Nanobody design against a Mesorhizobium cold-shock protein

The target was a cold-shock protein from Mesorhizobium.

Target sequence: MVRPQTQFATRGTVKWYSAEKGFGFIAPEGGGKDVFVHASALSRSGLSALAEGQKVLFEQGPGKKGLEVQTIRIG

Starting nanobody, numbered sequentially: QVQLVESGGGSVQAGGSLRLSCAASGQTSSIKLMGWFRQAPGKEREGVAALRTSDGSTYYADSVKGRFTVSLDNAKNTVYLQMNSLKPEDTALYYCAAAIHDGPLEYSGIIADYWGQGTQVTVSA

Predicted complex (target, then binder):
Amino acid sequence: MVRPQTQFATRGTVKWYSAEKGFGFIAPEGGGKDVFVHASALSRSGLSALAEGQKVLFEQGPGKKGLEVQTIRIG
Amino acid sequence: QVQLVESGGGSVQAGGSLRLSCAASGQTSSIKLMGWFRQAPGKEREGVAALRTSDGSTYYADSVKGRFTVSLDNAKNTVYLQMNSLKPEDTALYYCAAAIHDGPLEYSGIIADYWGQGTQVTVSA
């Protein structure tokens, strides 16, 4: 049985991601503040990179500088 | 490639004013964000103010709101930091930074691609 999806799941579009920098930003569907995504969140989710314009489903939570992506999948 | 050169630092008494300049050269049309950062001895570098070149929107750290103003002269590719009502705790080495990727202004230091050498500001009691 799969674990239920949390209430924090959000659809978004990758604004940009830089493998060189090791991070990027996702624009949430419907607007709002862009969400920081670190390479470590991609690795935890089995991803190595994201492409600008990629549609994603993600969950956000507290990070060191504010809210950031905790889990993410192509979607 | 972008180069950034700061100027305008110096010593002033508390309550005084200074205006810092940061001249950008090279491929300046690629710059999306510009910002000012500072580092006091024994402290980590912190963001002071930032500006988005596309729409002129600005961000200020809480410690400088109402006292500092960031602005851009597009014709000169120069960003300014007007610092008023200076306090001893504003003493630091001030850096200009520029980013070629857009993003939230409070993240401009993490996004930044280019950094200047810094200009010293010293505020005496």

All structures and binding outcomes here were predicted by computer, not measured.

Trial 1 introduced p.Ile100Lys/p.His101Tyr into the binder's CDR3, the loop where every mutation lay. Ile100 had no steady target contact, while His101 rested against target Trp16. Predicted binding was stronger, and the variant became the reference. Tyr101 kept Trp16 and also reached target Lys21, whereas Lys100 made no steady contact. The larger ring was a plausible cause, though neither mutation was tested alone.

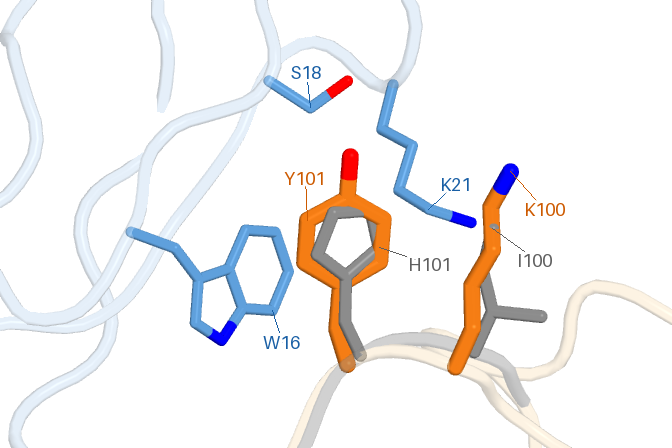
The p.Ile100Lys/p.His101Tyr site near target Trp16, Ser18 and Lys21, with old side chains in gray, new ones in orange and target residues in blue. Dashes in these pictures mark polar contacts in a single prediction; some don't hold up in repeat predictions, and the text doesn't count them.

Trial 2 applied p.Tyr101His/p.Tyr107Phe. Tyr101 had touched target Trp16 and Lys21, and Tyr107 had lain against target Phe25, Phe36 and Lys65. The variant ranked lower and was dropped. His101 lost Lys21, while Phe107 kept the tyrosine's partners. This pointed toward position 101, without excluding a role for the Tyr107 hydroxyl.

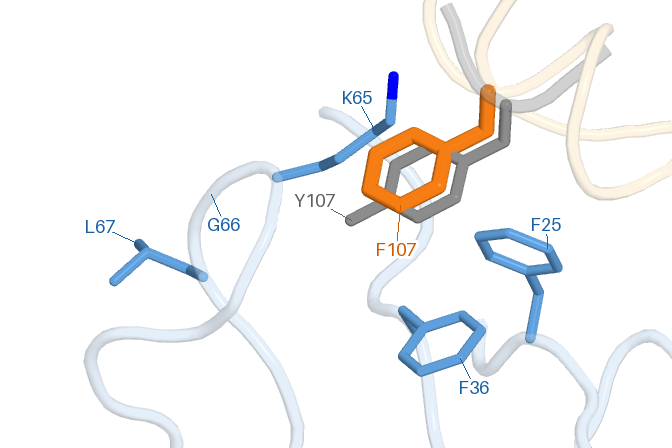
The p.Tyr107Phe mutation with target Phe25, Phe36 and Lys65.

Trial 3 made p.Leu105Phe, at a position with no steady target contact. The calculation favored it, and it joined the reference. Phe105 also stayed clear of the target, but binder Ile111 gained target Phe23 and binder Ile110 lost target Lys65. The loop may have settled differently; the contacts offered no direct explanation.

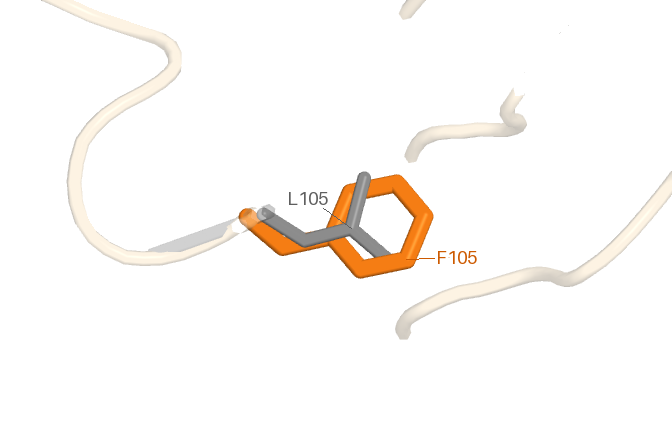
The p.Leu105Phe mutation, with no target residue near enough to draw.

Trial 4 combined p.Asp102Tyr/p.Pro104Val/p.Asp113Asn. Asp102 had formed a salt bridge with target Lys15 and a backbone hydrogen bond to Trp16. Pro104 had touched target Phe25 and Asp34, and Asp113 had paired with target Lys21. The variant was far less likely to bind, by the model, and was discarded. No reliable pose emerged. Losing acidic partners for the lysines could have mattered, as could losing the proline's rigidity.

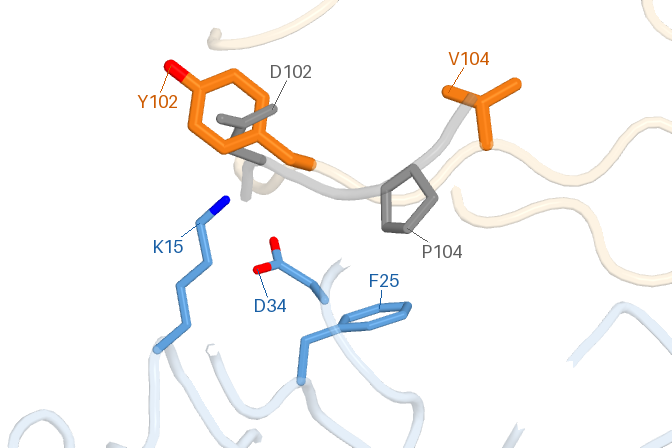
The p.Asp102Tyr/p.Pro104Val mutations laid onto the earlier pose, near target Lys15, Phe25 and Asp34.

Trial 5 tested p.Tyr101Val/p.Asp102Asn/p.Glu106Asp. Tyr101 had contacted target Trp16 and Lys21, Asp102 had engaged Lys15 and Trp16, and Glu106 had formed a salt bridge with target Lys33. Predicted binding was much weaker, so the reference stood. The model could not place this variant with confidence. Removing a ring, neutralizing one acid and shortening another were all possible causes.

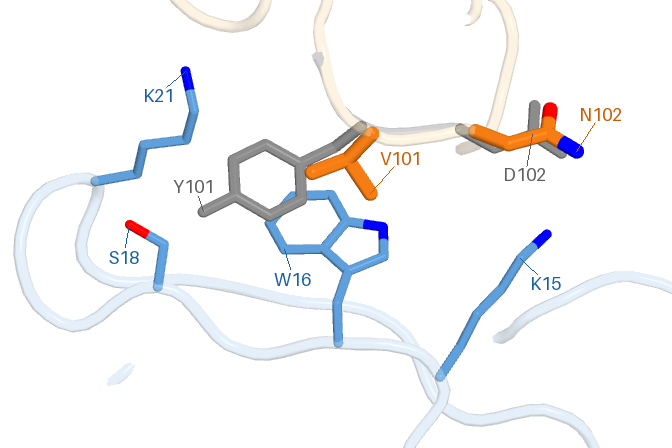
The p.Tyr101Val/p.Asp102Asn mutations laid onto the earlier pose, near target Lys15, Trp16 and Lys21.

Trial 6 brought in p.Pro104Leu/p.Tyr107Leu. Pro104 had sat against target Phe25 and Asp34, and Tyr107 against Phe25, Phe36 and Lys65. The pair ranked far lower and was rejected. Its pose was uncertain. Leucine preserved hydrophobic character, so these positions probably also depended on shape or rigidity.

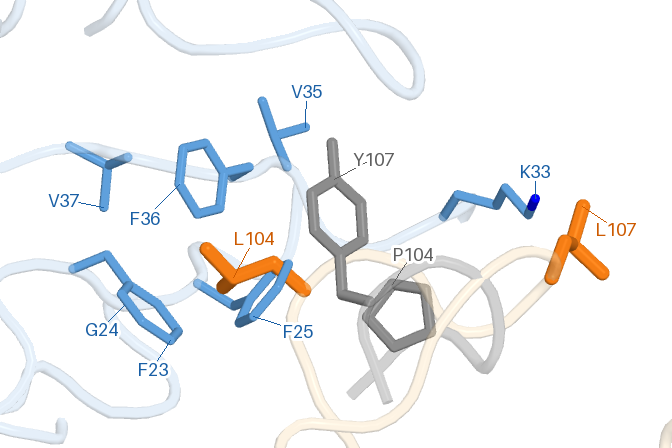
The p.Pro104Leu/p.Tyr107Leu mutations laid onto the earlier pose, near target Phe23, Phe25, Lys33 and Phe36.

Trial 7 tried p.Ser108Trp, where the serine had no lasting contact with the target. Predicted binding was essentially unchanged, and the reference was retained. The tryptophan found no partner either, suggesting that the position had room for bulk but little to gain from it.

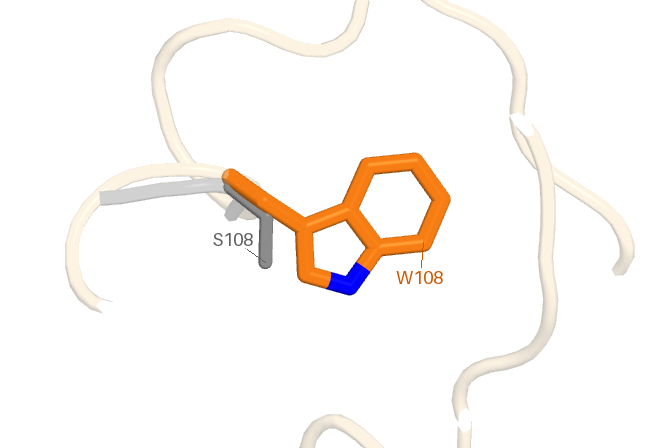
The p.Ser108Trp mutation, with no target residue within drawing range.

Trial 8 comprised p.Tyr101Met/p.Pro104Asn/p.Ile111Thr. Tyr101 had met target Trp16 and Lys21, and Pro104 had met Phe25 and Asp34. Ile111 had packed against target Trp16, Phe23 and Phe25, with a backbone hydrogen bond to Lys21. The set was strongly disfavored by the calculation and was not kept. No dependable pose was found. Polar side chains at 104 and 111 may have suited the aromatic surface poorly, but the loss of the ring at 101 confounded that reading.

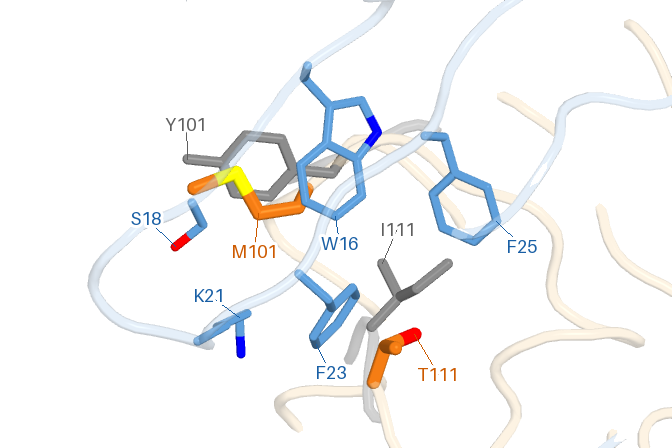
The p.Tyr101Met/p.Ile111Thr mutations with target Trp16, Lys21, Phe23 and Phe25.

Trial 9 made p.Ser108Trp/p.Ile110Trp/p.Ile111Leu. Ser108 had been out of contact, Ile110 had touched target Phe23 and Phe36, and Ile111 had engaged Trp16, Lys21, Phe23 and Phe25. The mutations were predicted to stabilize the complex, and all were carried into the reference. Trp110 kept both phenylalanines and extended to target Lys64 and Lys65. Leu111 gave up Phe25 but retained the rest, including the backbone bond to Lys21. Binder Tyr101 gained target Ser18, while binder Asp102 no longer contacted Lys15. Trp108 still touched nothing steadily and had been neutral alone, so the gain probably came from 110, 111 or both. A broad indole can cover aromatic rings and lysine methylenes together.

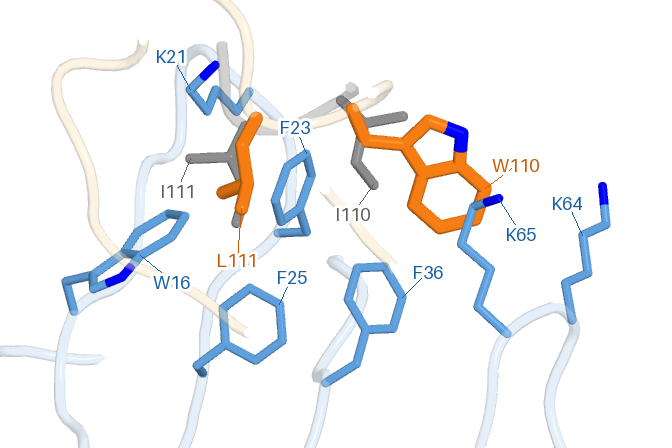
The p.Ile110Trp/p.Ile111Leu mutations with target Trp16, Phe23, Phe36, Lys64 and Lys65.

Trial 10 examined p.Tyr107Leu alone, replacing the ring that lay against target Phe25, Phe36 and Lys65. It ranked far below the reference and was set aside. Leu107 reached only Phe25. Binder Glu106 lost its salt bridge to target Lys33, and binder Trp110 lost Phe36 and Lys64 while gaining a backbone hydrogen bond to Lys21. The tyrosine apparently both covered the aromatic patch and helped position its neighbors.

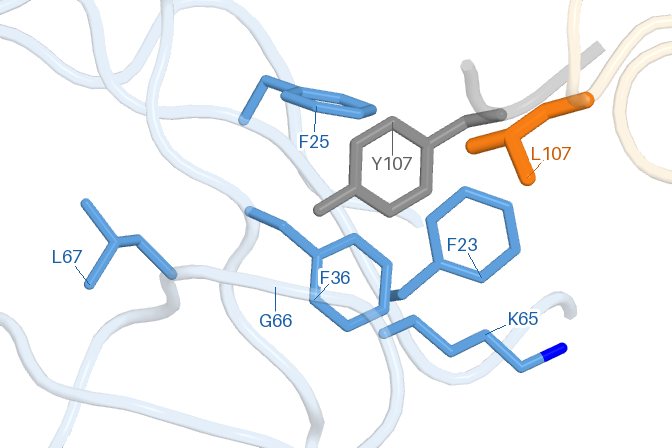
The p.Tyr107Leu mutation with target Phe25, Phe36 and Lys65.

Trial 11 introduced p.Tyr101Phe, where the tyrosine had touched target Trp16, Ser18 and Lys21. It ranked about level with the reference and was not adopted. Phe101 kept the same partners, implying that the hydroxyl contributed little.

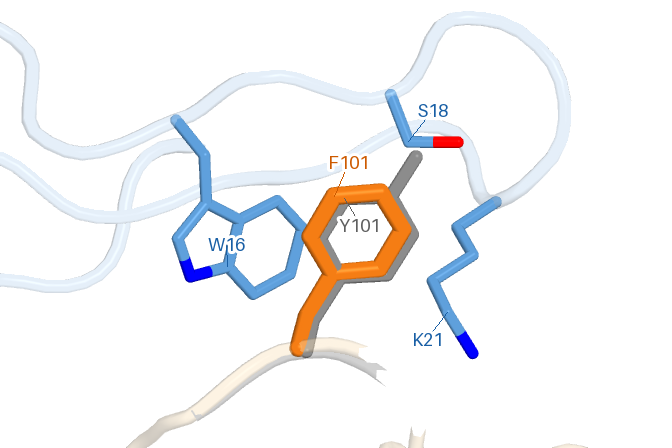
The p.Tyr101Phe mutation with target Trp16, Ser18 and Lys21.

Trial 12 tested p.Leu111Phe. The leucine had packed against target Trp16 and Phe23 and hydrogen-bonded to Lys21 through its backbone. Predicted binding was weaker, so leucine stayed. Phe111 touched Trp16, Lys21, Phe23 and Phe25, but the hydrogen bond disappeared. Binder Tyr101 lost target Ser18, and binder Asp102 regained contact with Lys15. The bulkier ring may have displaced the backbone, costing more than its added packing returned.

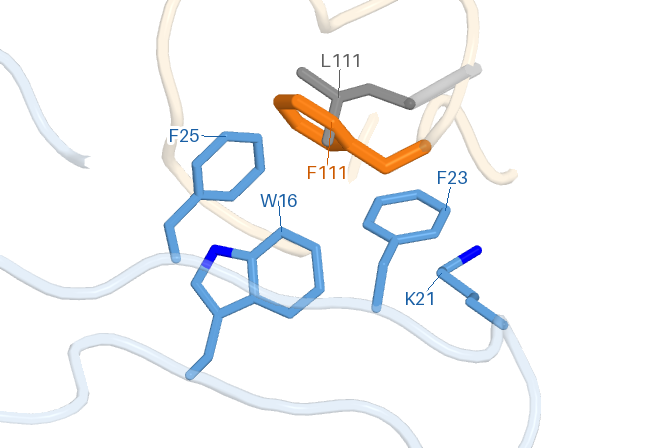
The p.Leu111Phe mutation with target Trp16, Lys21, Phe23 and Phe25.

Trial 13 paired p.Asp102Glu/p.Tyr107Lys. Asp102 had held a backbone hydrogen bond to target Trp16, and Tyr107 had covered Phe25, Phe36 and Lys65. By the model, the variant was much less likely to bind, and it was dropped. It had no trustworthy pose. Lys107 was the likelier cause, since it removed the ring and would have brought positive charge near target Lys65.

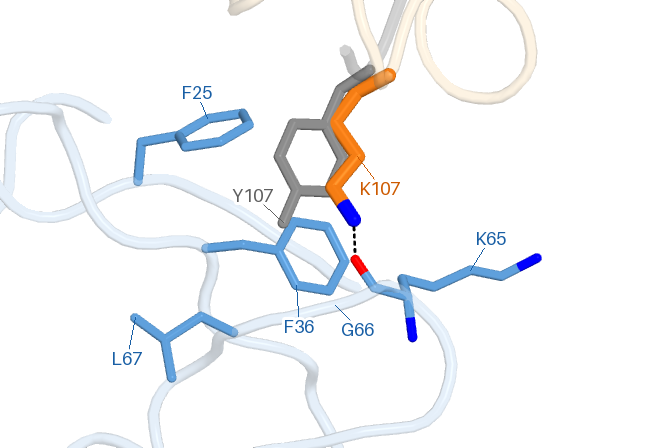
The p.Tyr107Lys mutation with target Phe25, Phe36 and Lys65.

Trial 14 made p.Tyr101Ile, at the residue contacting target Trp16, Ser18 and Lys21. The calculation strongly disfavored it, and tyrosine remained. Ile101 retained only Trp16, and binder Trp110 lost target Lys64. Given the tolerance for phenylalanine, the site seemed to need the reach and flat face of a ring as well as hydrophobicity.

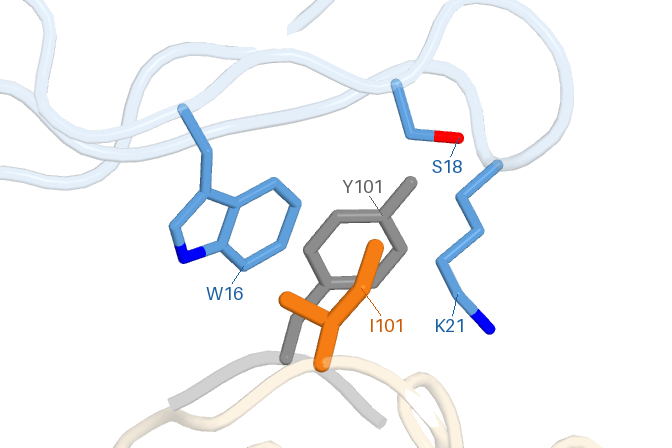
The p.Tyr101Ile mutation with target Trp16, Ser18 and Lys21.

Trial 15 applied p.Tyr101Ile/p.Pro104Phe. Tyr101 had spanned target Trp16, Ser18 and Lys21, while Pro104 had rested on Phe25. The variant ranked much lower and was discarded. The model found no convincing pose. Ile101 alone had already caused a large drop, so little could be inferred about Phe104 except that it offered no rescue.

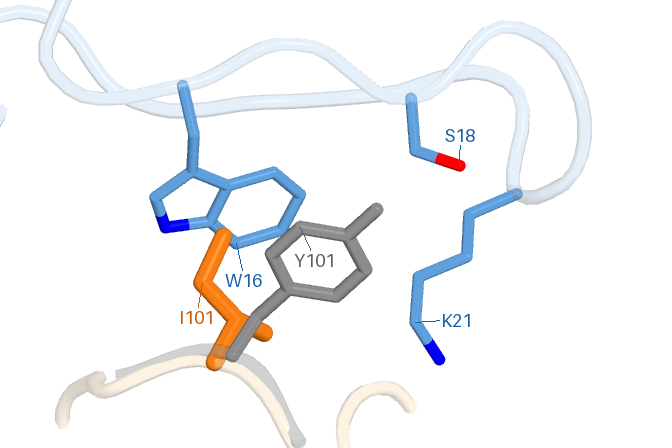
The p.Tyr101Ile mutation laid onto the earlier pose, near target Trp16, Ser18 and Lys21.

Trial 16 combined p.Pro104Tyr/p.Trp110Ala. Pro104 had touched target Phe25, and Trp110 had covered Phe23, Phe36, Lys64 and Lys65. The pair was predicted to destabilize the complex greatly and was rejected. Tyr104 contacted Phe25, Lys33 and Asp34 and hydrogen-bonded to the Asp34 backbone. Ala110 kept only Phe23, adding a backbone hydrogen bond to Lys21, and binder Glu106 gained a backbone bond to target Lys65. These additions evidently could not offset the loss of the indole, the proline or both.

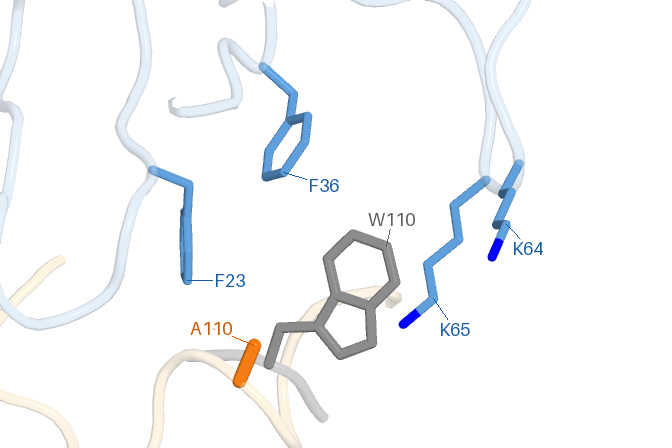
The p.Trp110Ala mutation with target Phe23, Phe36, Lys64 and Lys65.

Trial 17 introduced p.Tyr107Arg/p.Trp110Tyr/p.Leu111Phe. Together the old residues had covered target Trp16, Phe23, Phe25, Phe36, Lys64 and Lys65, with Leu111 also bonded to Lys21. Predicted binding was far weaker, and the reference held. The pose could not be established. Phe111 alone had cost less, so the cationic Arg107 or the smaller ring at 110 probably added to the loss.

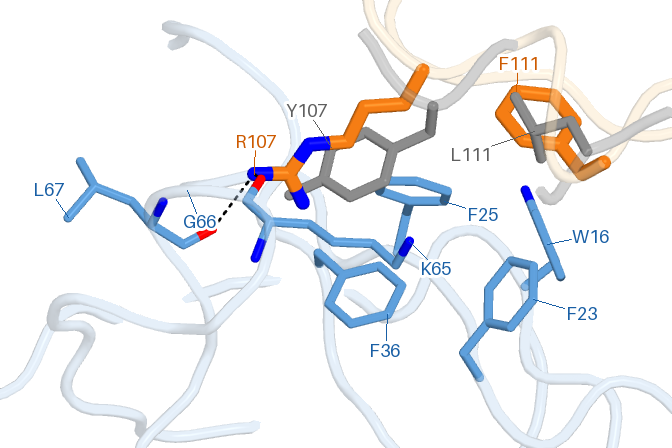
The p.Tyr107Arg/p.Leu111Phe mutations with target Trp16, Phe23, Phe25, Phe36 and Lys65.

Trial 18 tested p.Asp102Phe/p.Leu111Phe. Asp102 had made a backbone hydrogen bond to target Trp16, while Leu111 had touched Trp16 and Phe23 and bonded to Lys21. The variant ranked lower and was not kept. Phe102 preserved its backbone bond, whereas Phe111 again traded the bond to Lys21 for wider packing. The outcome resembled that of Phe111 alone, suggesting that the side chain at 102 mattered little in this reference.

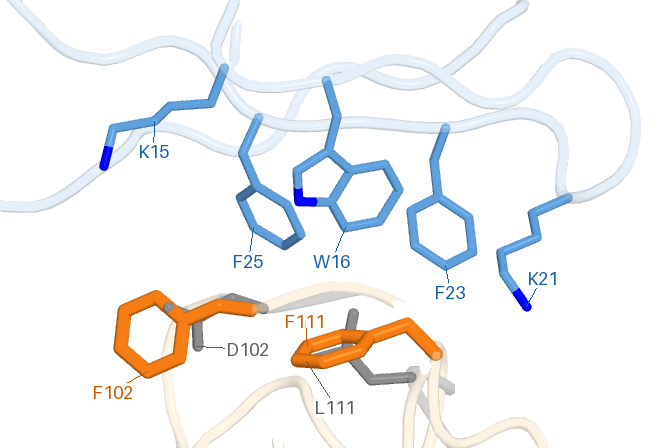
The p.Asp102Phe/p.Leu111Phe mutations with target Lys15, Trp16, Lys21, Phe23 and Phe25.

The best design overall came from trial 9 and carried p.Ile100Lys/p.His101Tyr/p.Leu105Phe/p.Ser108Trp/p.Ile110Trp/p.Ile111Leu. It ranked far above the starting nanobody, with a confidently predicted interface.

Final sequence: QVQLVESGGGSVQAGGSLRLSCAASGQTSSIKLMGWFRQAPGKEREGVAALRTSDGSTYYADSVKGRFTVSLDNAKNTVYLQMNSLKPEDTALYYCAAAKYDGPFEYWGWLADYWGQGTQVTVSA

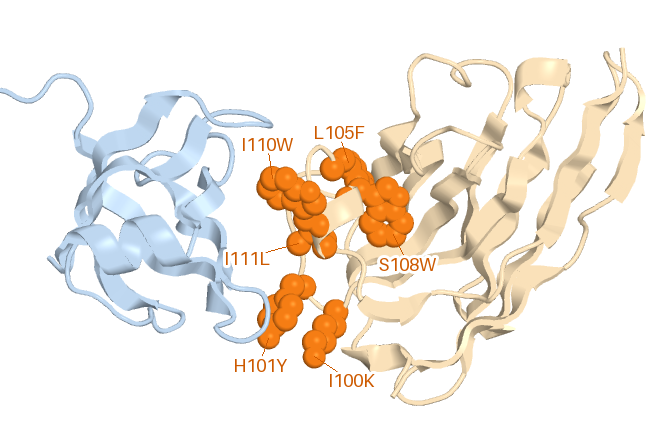
The final complex, with the target in pale blue, the binder in pale orange and side chains that differ from the start as orange spheres.

The predictions favored a CDR3 that covered the target's aromatic strand residues Trp16, Phe23, Phe25 and Phe36 and met the lysines around them. On the binder, that meant tyrosine or phenylalanine at 101, tyrosine at 107, and leucine over phenylalanine at 111. Tryptophan at 110 and proline at 104 belonged to the favored arrangement, though neither was varied alone. The modelled interface also retained backbone hydrogen bonds from 102 and 111, and salt bridges from binder Glu106 and Asp113 to target Lys33 and Lys21. Phe105 was favored without direct contact, and 108 tolerated bulk. The calculations argued most clearly against aliphatic replacements for the rings at 101 and 107. Less certainly, they argued against positive charge at 107, shrinking 110 or replacing Pro104.